# Substitutions in a nanobody designed against a Tol-Pal-associated thioesterase

The surface covered by this nanobody combined a helix, neighboring strands and a loop, with hydrophobic side chains lying beside charged ones. It belongs to the target, a Tol-Pal system-associated acyl-CoA thioesterase from Gammaproteobacteria.

Target sequence: MATDSPFIWTVRVYYEDTDCGGVVYHTAYLRFMERARTEWLRKYGFEQDSLLRDNILFAVHSLEVQYHRPARFNDLLEVSVEIDCKTPASLTFAQKIQHSEFDSLLCSARVKVVCLSADRFRPCKMPASINKEIFGEY

Starting nanobody: QVQLQESGGGLVEAGGSLRLSCLGSGLDVQLLVTGWFRQAPGKEREFVASIILIGNKTNYADSVKGRFTISRDNAKNTVYLQMSSLKPEDTAVYYCAGITSSLQMVWGQGTQVTVSS

Backbone model:
């Protein structure tokens, strides 16, 4: 129904995200993107801990990242989530991190996650409920 | 950013026991799932055991059920594989693997277990 714009999650940069000069670590951007994906999934009614109890876990398979401009302590960032492509067992996200106050792209990525059986680390099909609620597939 | 290090491998006689340890270090050391896998020479890597953080649910390959026990010590960021009644066919390189709270899969470098007759 609402398909016109990407999901946006807002993140404040804290000291734990930065080096001693107040510049955000490259790995912190990956954590911000993971938070946004978690909240995107929650928006559709899926809690990752509940999925894990049902033996379902999404793990990062591959990641392409471009770092354009640094973020700093106390910046307010907008982290986007869009689905770039989907298979029965995987999702590829396109994500961007932009400064909320300036027209400035800080980081962009393509993130492929694979649906795994948590007990054996084996690729498996996404639950029918996810296909229904997120992708409208009955 | 998370590193896994196995220890406790070595040479042991058939029927003997050995305890493997998988120590997590670095940032984001919490593992949602930790598993043990093994690879014998000329064989594919195979699942041995796993422990899922939520509920401490354990799972075992049929070939080790009743002989191996996986456990976790959260205070030490360590997962153990207690192996007993060891057989020559248990000889392999044993790998610890996990899925981090950042949803990344990480693997250790492996530890050799050799069971002699």

All structures and binding outcomes here were computed, and none was measured. Residues are numbered sequentially along each chain, without an antibody numbering scheme.

At the start, the nanobody's CDR2 lay against target D49, L52 and R53 and reached A118 and D119 in the loop. CDR3 covered the target's strand residues L57, A59 and V60. Target F121 was surrounded by nanobody V33, F37, A97, I99 and M105. Each variant was made from the best design so far, called the parent, and compared with it.

## S102Y

S102Y, in CDR3, left predicted binding essentially unchanged. The serine had only grazed target E34 and V60, whereas the tyrosine rested against target R31. An aromatic ring can pair well with arginine, but this contact brought no evident benefit, and the starting design remained the parent.

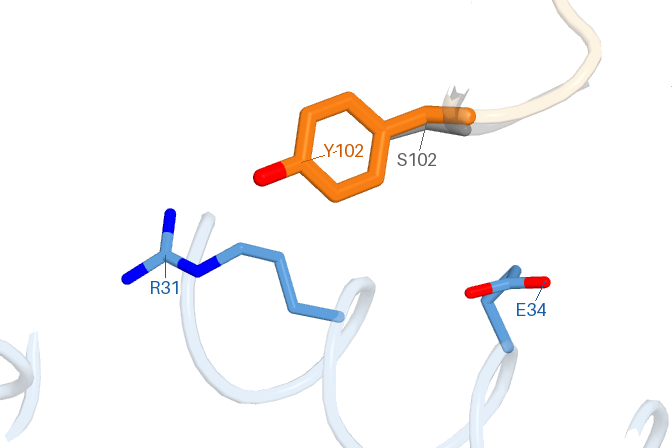
S102Y near target R31 and E34, with the old side chain in gray, the new one in orange and target residues in blue. Each close-up shows one of several predicted models, with close polar atoms joined by dashes; the discussion ignores those that don't recur across predictions.

## S50R and Q104Y

Combining S50R in CDR2 with Q104Y in CDR3 made predicted binding far weaker. In the parent, S50 hydrogen-bonded to the backbone of target D119, and Q104 lay against target V60. The variant could not be placed reliably on the target, so its contacts are unknown. Arginine may have been too large for the serine's place beside the loop, but either substitution could have been responsible. Both were discarded.

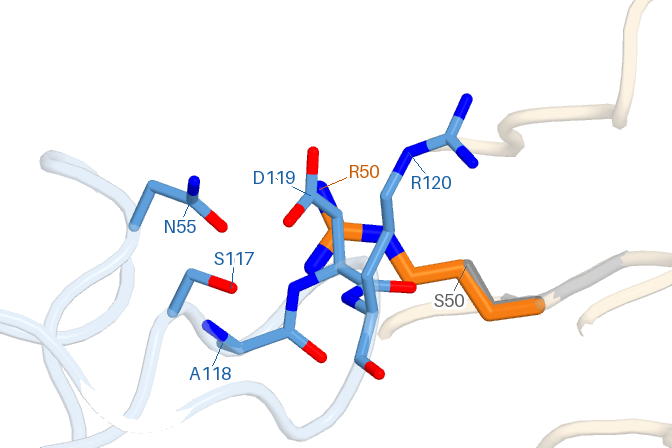
S50R, with the variant laid onto the parent's pose, near target N55 and the stretch from S117 to R120.

## G55L

Predicted binding improved with G55L in CDR2. The glycine had made no consistent contact, while the leucine settled against target L52 and R53. Leucine suits a helix surface formed by another leucine and the aliphatic stem of an arginine. This packing apparently outweighed the contacts lost elsewhere: nanobody I54 with target D49 and R53, and nanobody V33 with target A118. The variant became the parent.

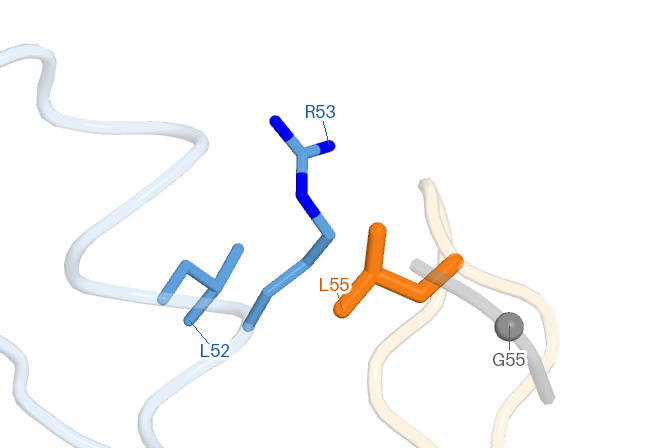
G55L beside target L52 and R53.

## S102M

With S102M in CDR3, predicted binding was stronger. Where serine had just brushed target V60, methionine packed against L30 and R31 on a target helix. Tyrosine at this position had engaged R31 without L30, so the gain may have come from a flexible, nonpolar chain reaching the leucine, although the two variants had different parents. S102M was carried forward alongside G55L.

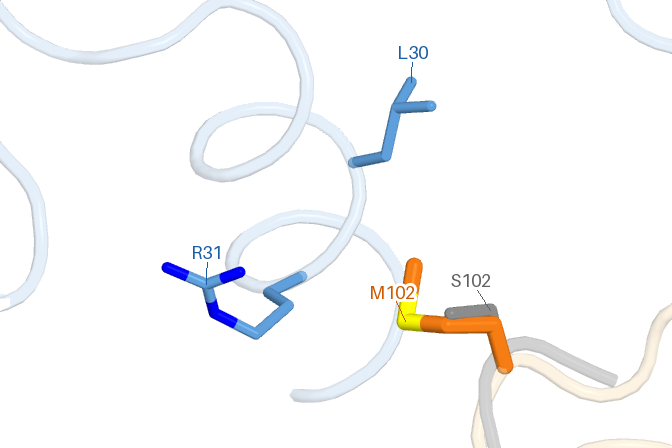
S102M beside target L30 and R31.

## L53A

Shortening a CDR2 side chain through L53A made no appreciable difference to predicted binding. Neither leucine nor alanine touched the target consistently, which probably explains the tolerance. Neighboring I52 gained a contact with target A118, but the parent was retained.

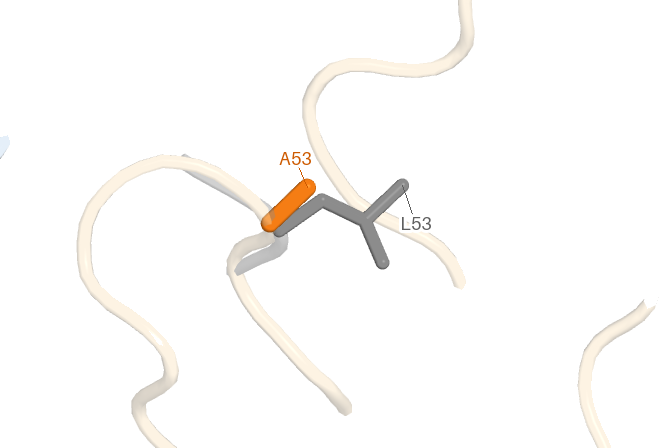
L53A, with no target residue close enough to be drawn.

## T100N and L103G

The CDR3 pair T100N and L103G left predicted binding about level with the parent's. Position 100 had no stable target contact before or after. At position 103, glycine preserved leucine's backbone-to-backbone hydrogen bond with target V60, an interaction that needs no side chain. Elsewhere, nanobody I52 met target A118, M102 met target E34, and the backbone of Y60 hydrogen-bonded to target R120. These additions brought no net gain, and neither substitution was kept.

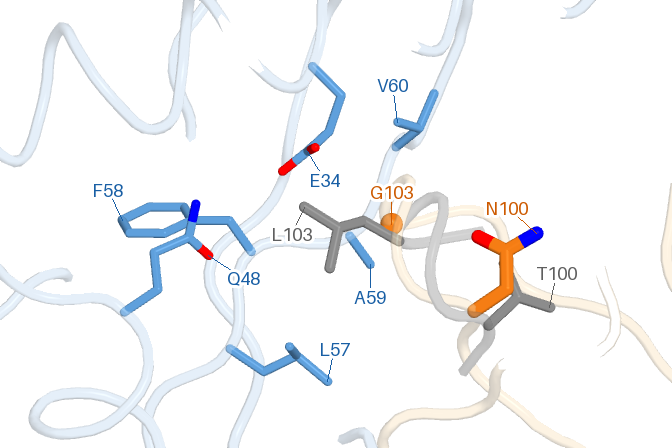
L103G and T100N, with target E34, Q48 and L57 through V60.

## L103N

Predicted binding was also unchanged by L103N in CDR3. The asparagine kept the backbone bond to target V60, added a hydrogen bond to the backbone of target F58, and packed against F58 and A59. A polar group gives up bonds to water when it is buried, which may have offset the new interactions. The parent kept its leucine.

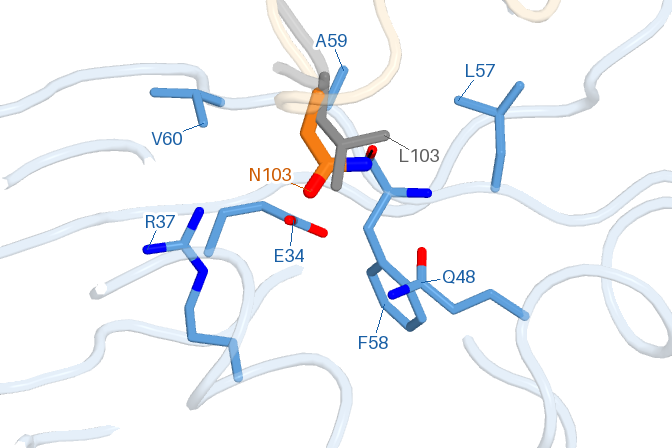
L103N near target E34, R37, Q48 and L57 through V60.

## I54M

I54M, in CDR2, neither improved nor reduced predicted binding. In this parent, isoleucine only skimmed target L52, and methionine made similarly faint contact with D49 and L52. The longer chain seemingly found little more surface to bury, and it was not adopted.

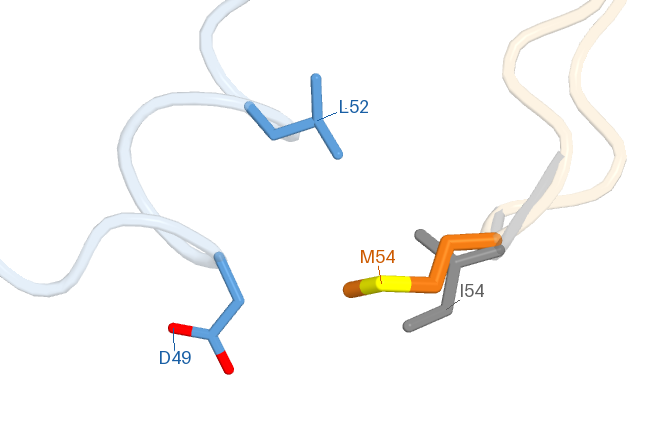
I54M near target D49 and L52.

## M105Y

M105Y in CDR3 reduced predicted binding. Methionine had been part of the cluster around target F121, whereas tyrosine lost that contact and lay against target A59 and L116. The rigid ring probably could not fit around the phenylalanine as the flexible methionine did, and its new partners did not compensate. Methionine stayed.

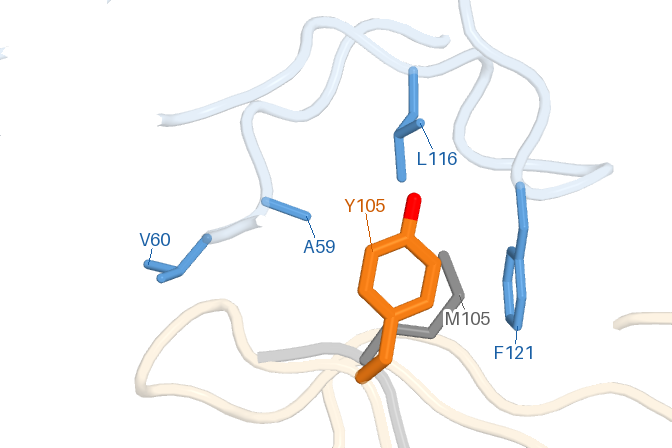
M105Y among target A59, V60, L116 and F121.

## S50T and I99P

Predicted binding was weaker when S50T in CDR2 was paired with I99P in CDR3. Threonine preserved serine's hydrogen bond to the target D119 backbone and also packed against that residue. Proline kept isoleucine's contact with target L57 but lost F121, as did nanobody A97. New contacts from nanobody I54 to target D49 and L52, and from M105 to target A59, did not make up the difference.

As with M105Y, the decline accompanied lost packing on F121. That makes the shorter, backbone-constraining proline the likelier cause, though neither substitution was tried alone. Both were dropped.

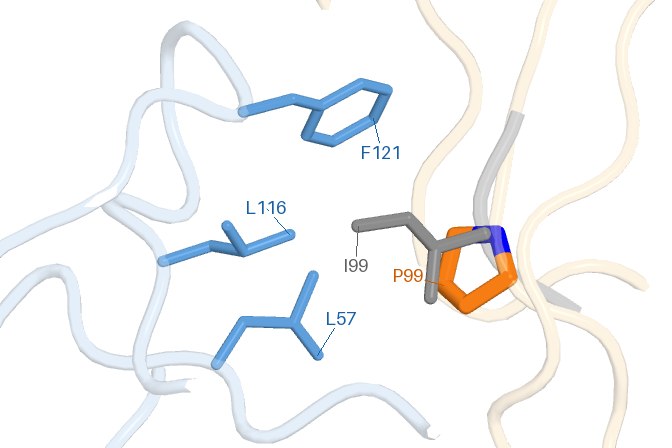
I99P near target L57, L116 and F121.

## L103M

After L103M in CDR3, predicted binding stayed about the same. Like leucine, methionine engaged the target through the backbone bond to V60, so exchanging these nonpolar chains seemed to matter little. Nanobody I52 again picked up target A118, and the parent stood.

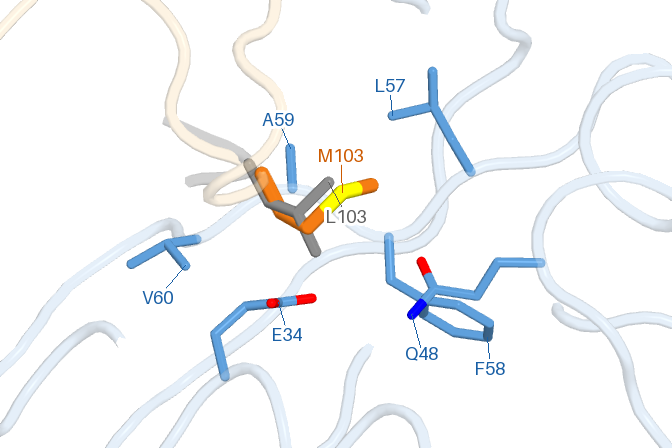
L103M near target E34, Q48 and L57 through V60.

## I54L

The CDR2 substitution I54L had no clear effect on predicted binding. Leucine turned isoleucine's glancing contact with target L52 into fuller packing, and nanobody I52 reached target A118. Since neighboring L55 already covered L52, there may have been little left to gain. Isoleucine was retained.

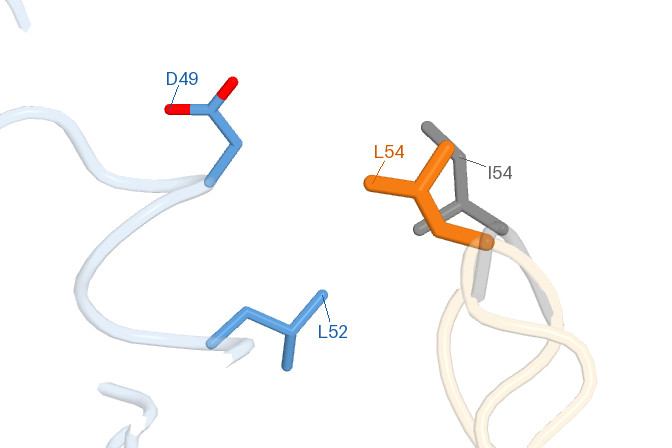
I54L near target D49 and L52.

## L31F and L103Y

Together, L31F in CDR1 and L103Y in CDR3 improved predicted binding. Position 31 made no lasting target contact as either leucine or phenylalanine. Tyrosine 103 kept the backbone bond to target V60, packed against target E34, Q48 and F58, and hydrogen-bonded to Q48.

This mixed patch suits tyrosine, which offers both a broad ring and a polar tip. Glycine, asparagine and methionine had not engaged E34 or Q48 from this position. L103Y is therefore the more plausible source of the gain, but an indirect effect of L31F cannot be excluded. Both entered the new parent.

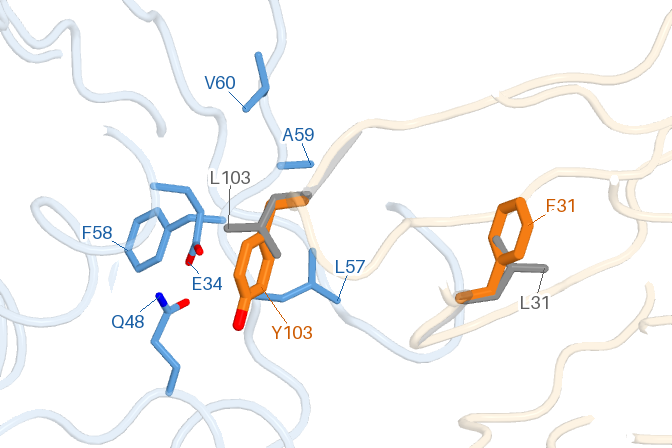
L103Y and L31F, with target E34, Q48 and L57 through V60.

## V33A

Predicted binding held steady with V33A in CDR1. Alanine still packed against target F121, as valine had, and nanobody I52 gained contact with target A118. A methyl group was apparently enough on this side of the ring. With no advantage, the substitution was not carried forward.

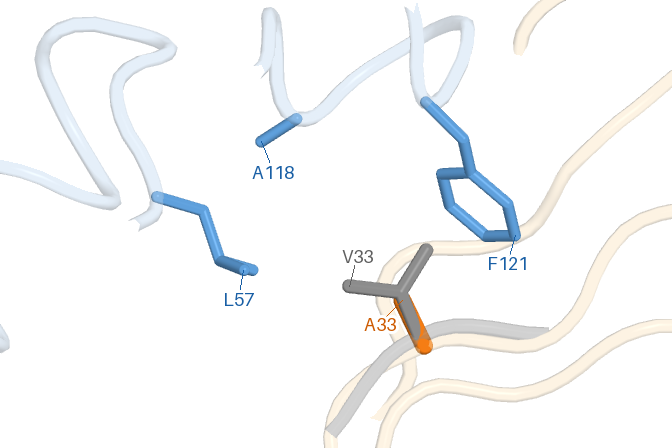
V33A near target L57, A118 and F121.

## T34A

T34A, also in CDR1, left predicted binding unchanged. Threonine and alanine each made only marginal contact with target F121, suggesting a minor role for this side chain. Nanobody M102 gained target E34 while L55 lost target L52, with no net effect. The parent was kept.

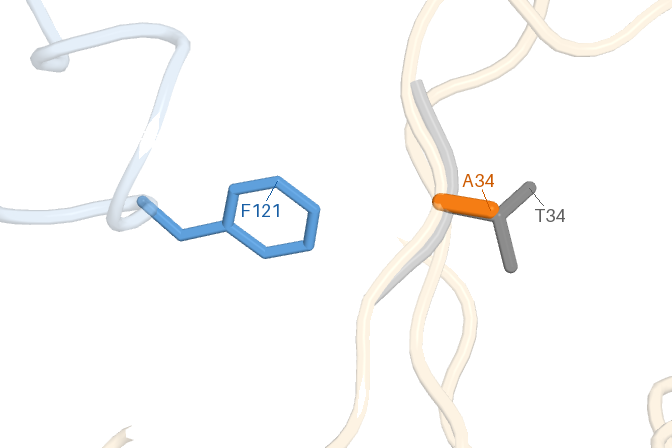
T34A near target F121.

## The resulting design

The best design carried L31F, G55L, S102M and L103Y. Its predicted binding was far stronger than that of the starting nanobody, and its interface was modelled with confidence.

Final nanobody: QVQLQESGGGLVEAGGSLRLSCLGSGLDVQFLVTGWFRQAPGKEREFVASIILILNKTNYADSVKGRFTISRDNAKNTVYLQMSSLKPEDTAVYYCAGITSMYQMVWGQGTQVTVSS

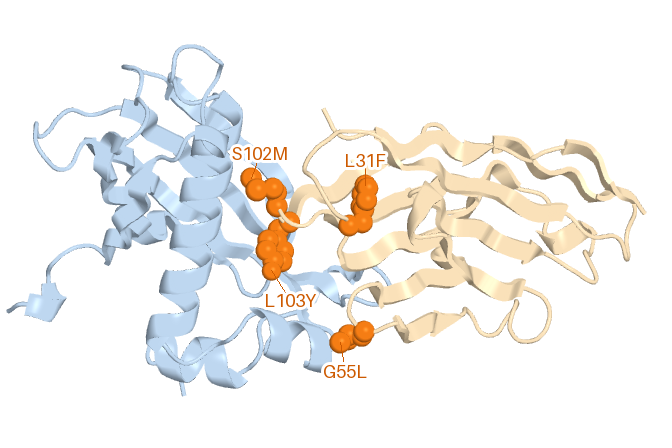
The whole final complex, with the target in pale blue, the nanobody in pale orange and side chains that differ from the start as orange spheres.

## What this target wants from a binder

The predictions favored keeping target F121 enclosed by nonpolar side chains at nanobody positions 33, 37, 97, 99 and 105. Alanine sufficed at 33, but variants that lost F121 contact at 99 or 105 had weaker predicted binding, which argues against proline at 99 and tyrosine at 105.

Around that core, the predictions favored hydrophobic reach toward the target's helices: leucine at 55 for L52 and R53, and methionine at 102 for L30 and R31. Position 103 supplied a backbone bond to target V60 with every residue tried. Tyrosine was preferred there, with the caveat that it was only tried alongside L31F.

Along the target's loop, the best design retained a small hydroxyl side chain at 50 and asparagine at 59 for D119, and phenylalanine at 47 for R120. The predictions argued strongly against combining arginine at 50 with tyrosine at 104, and showed no benefit from the substitutions tried at 34, 53 or 54.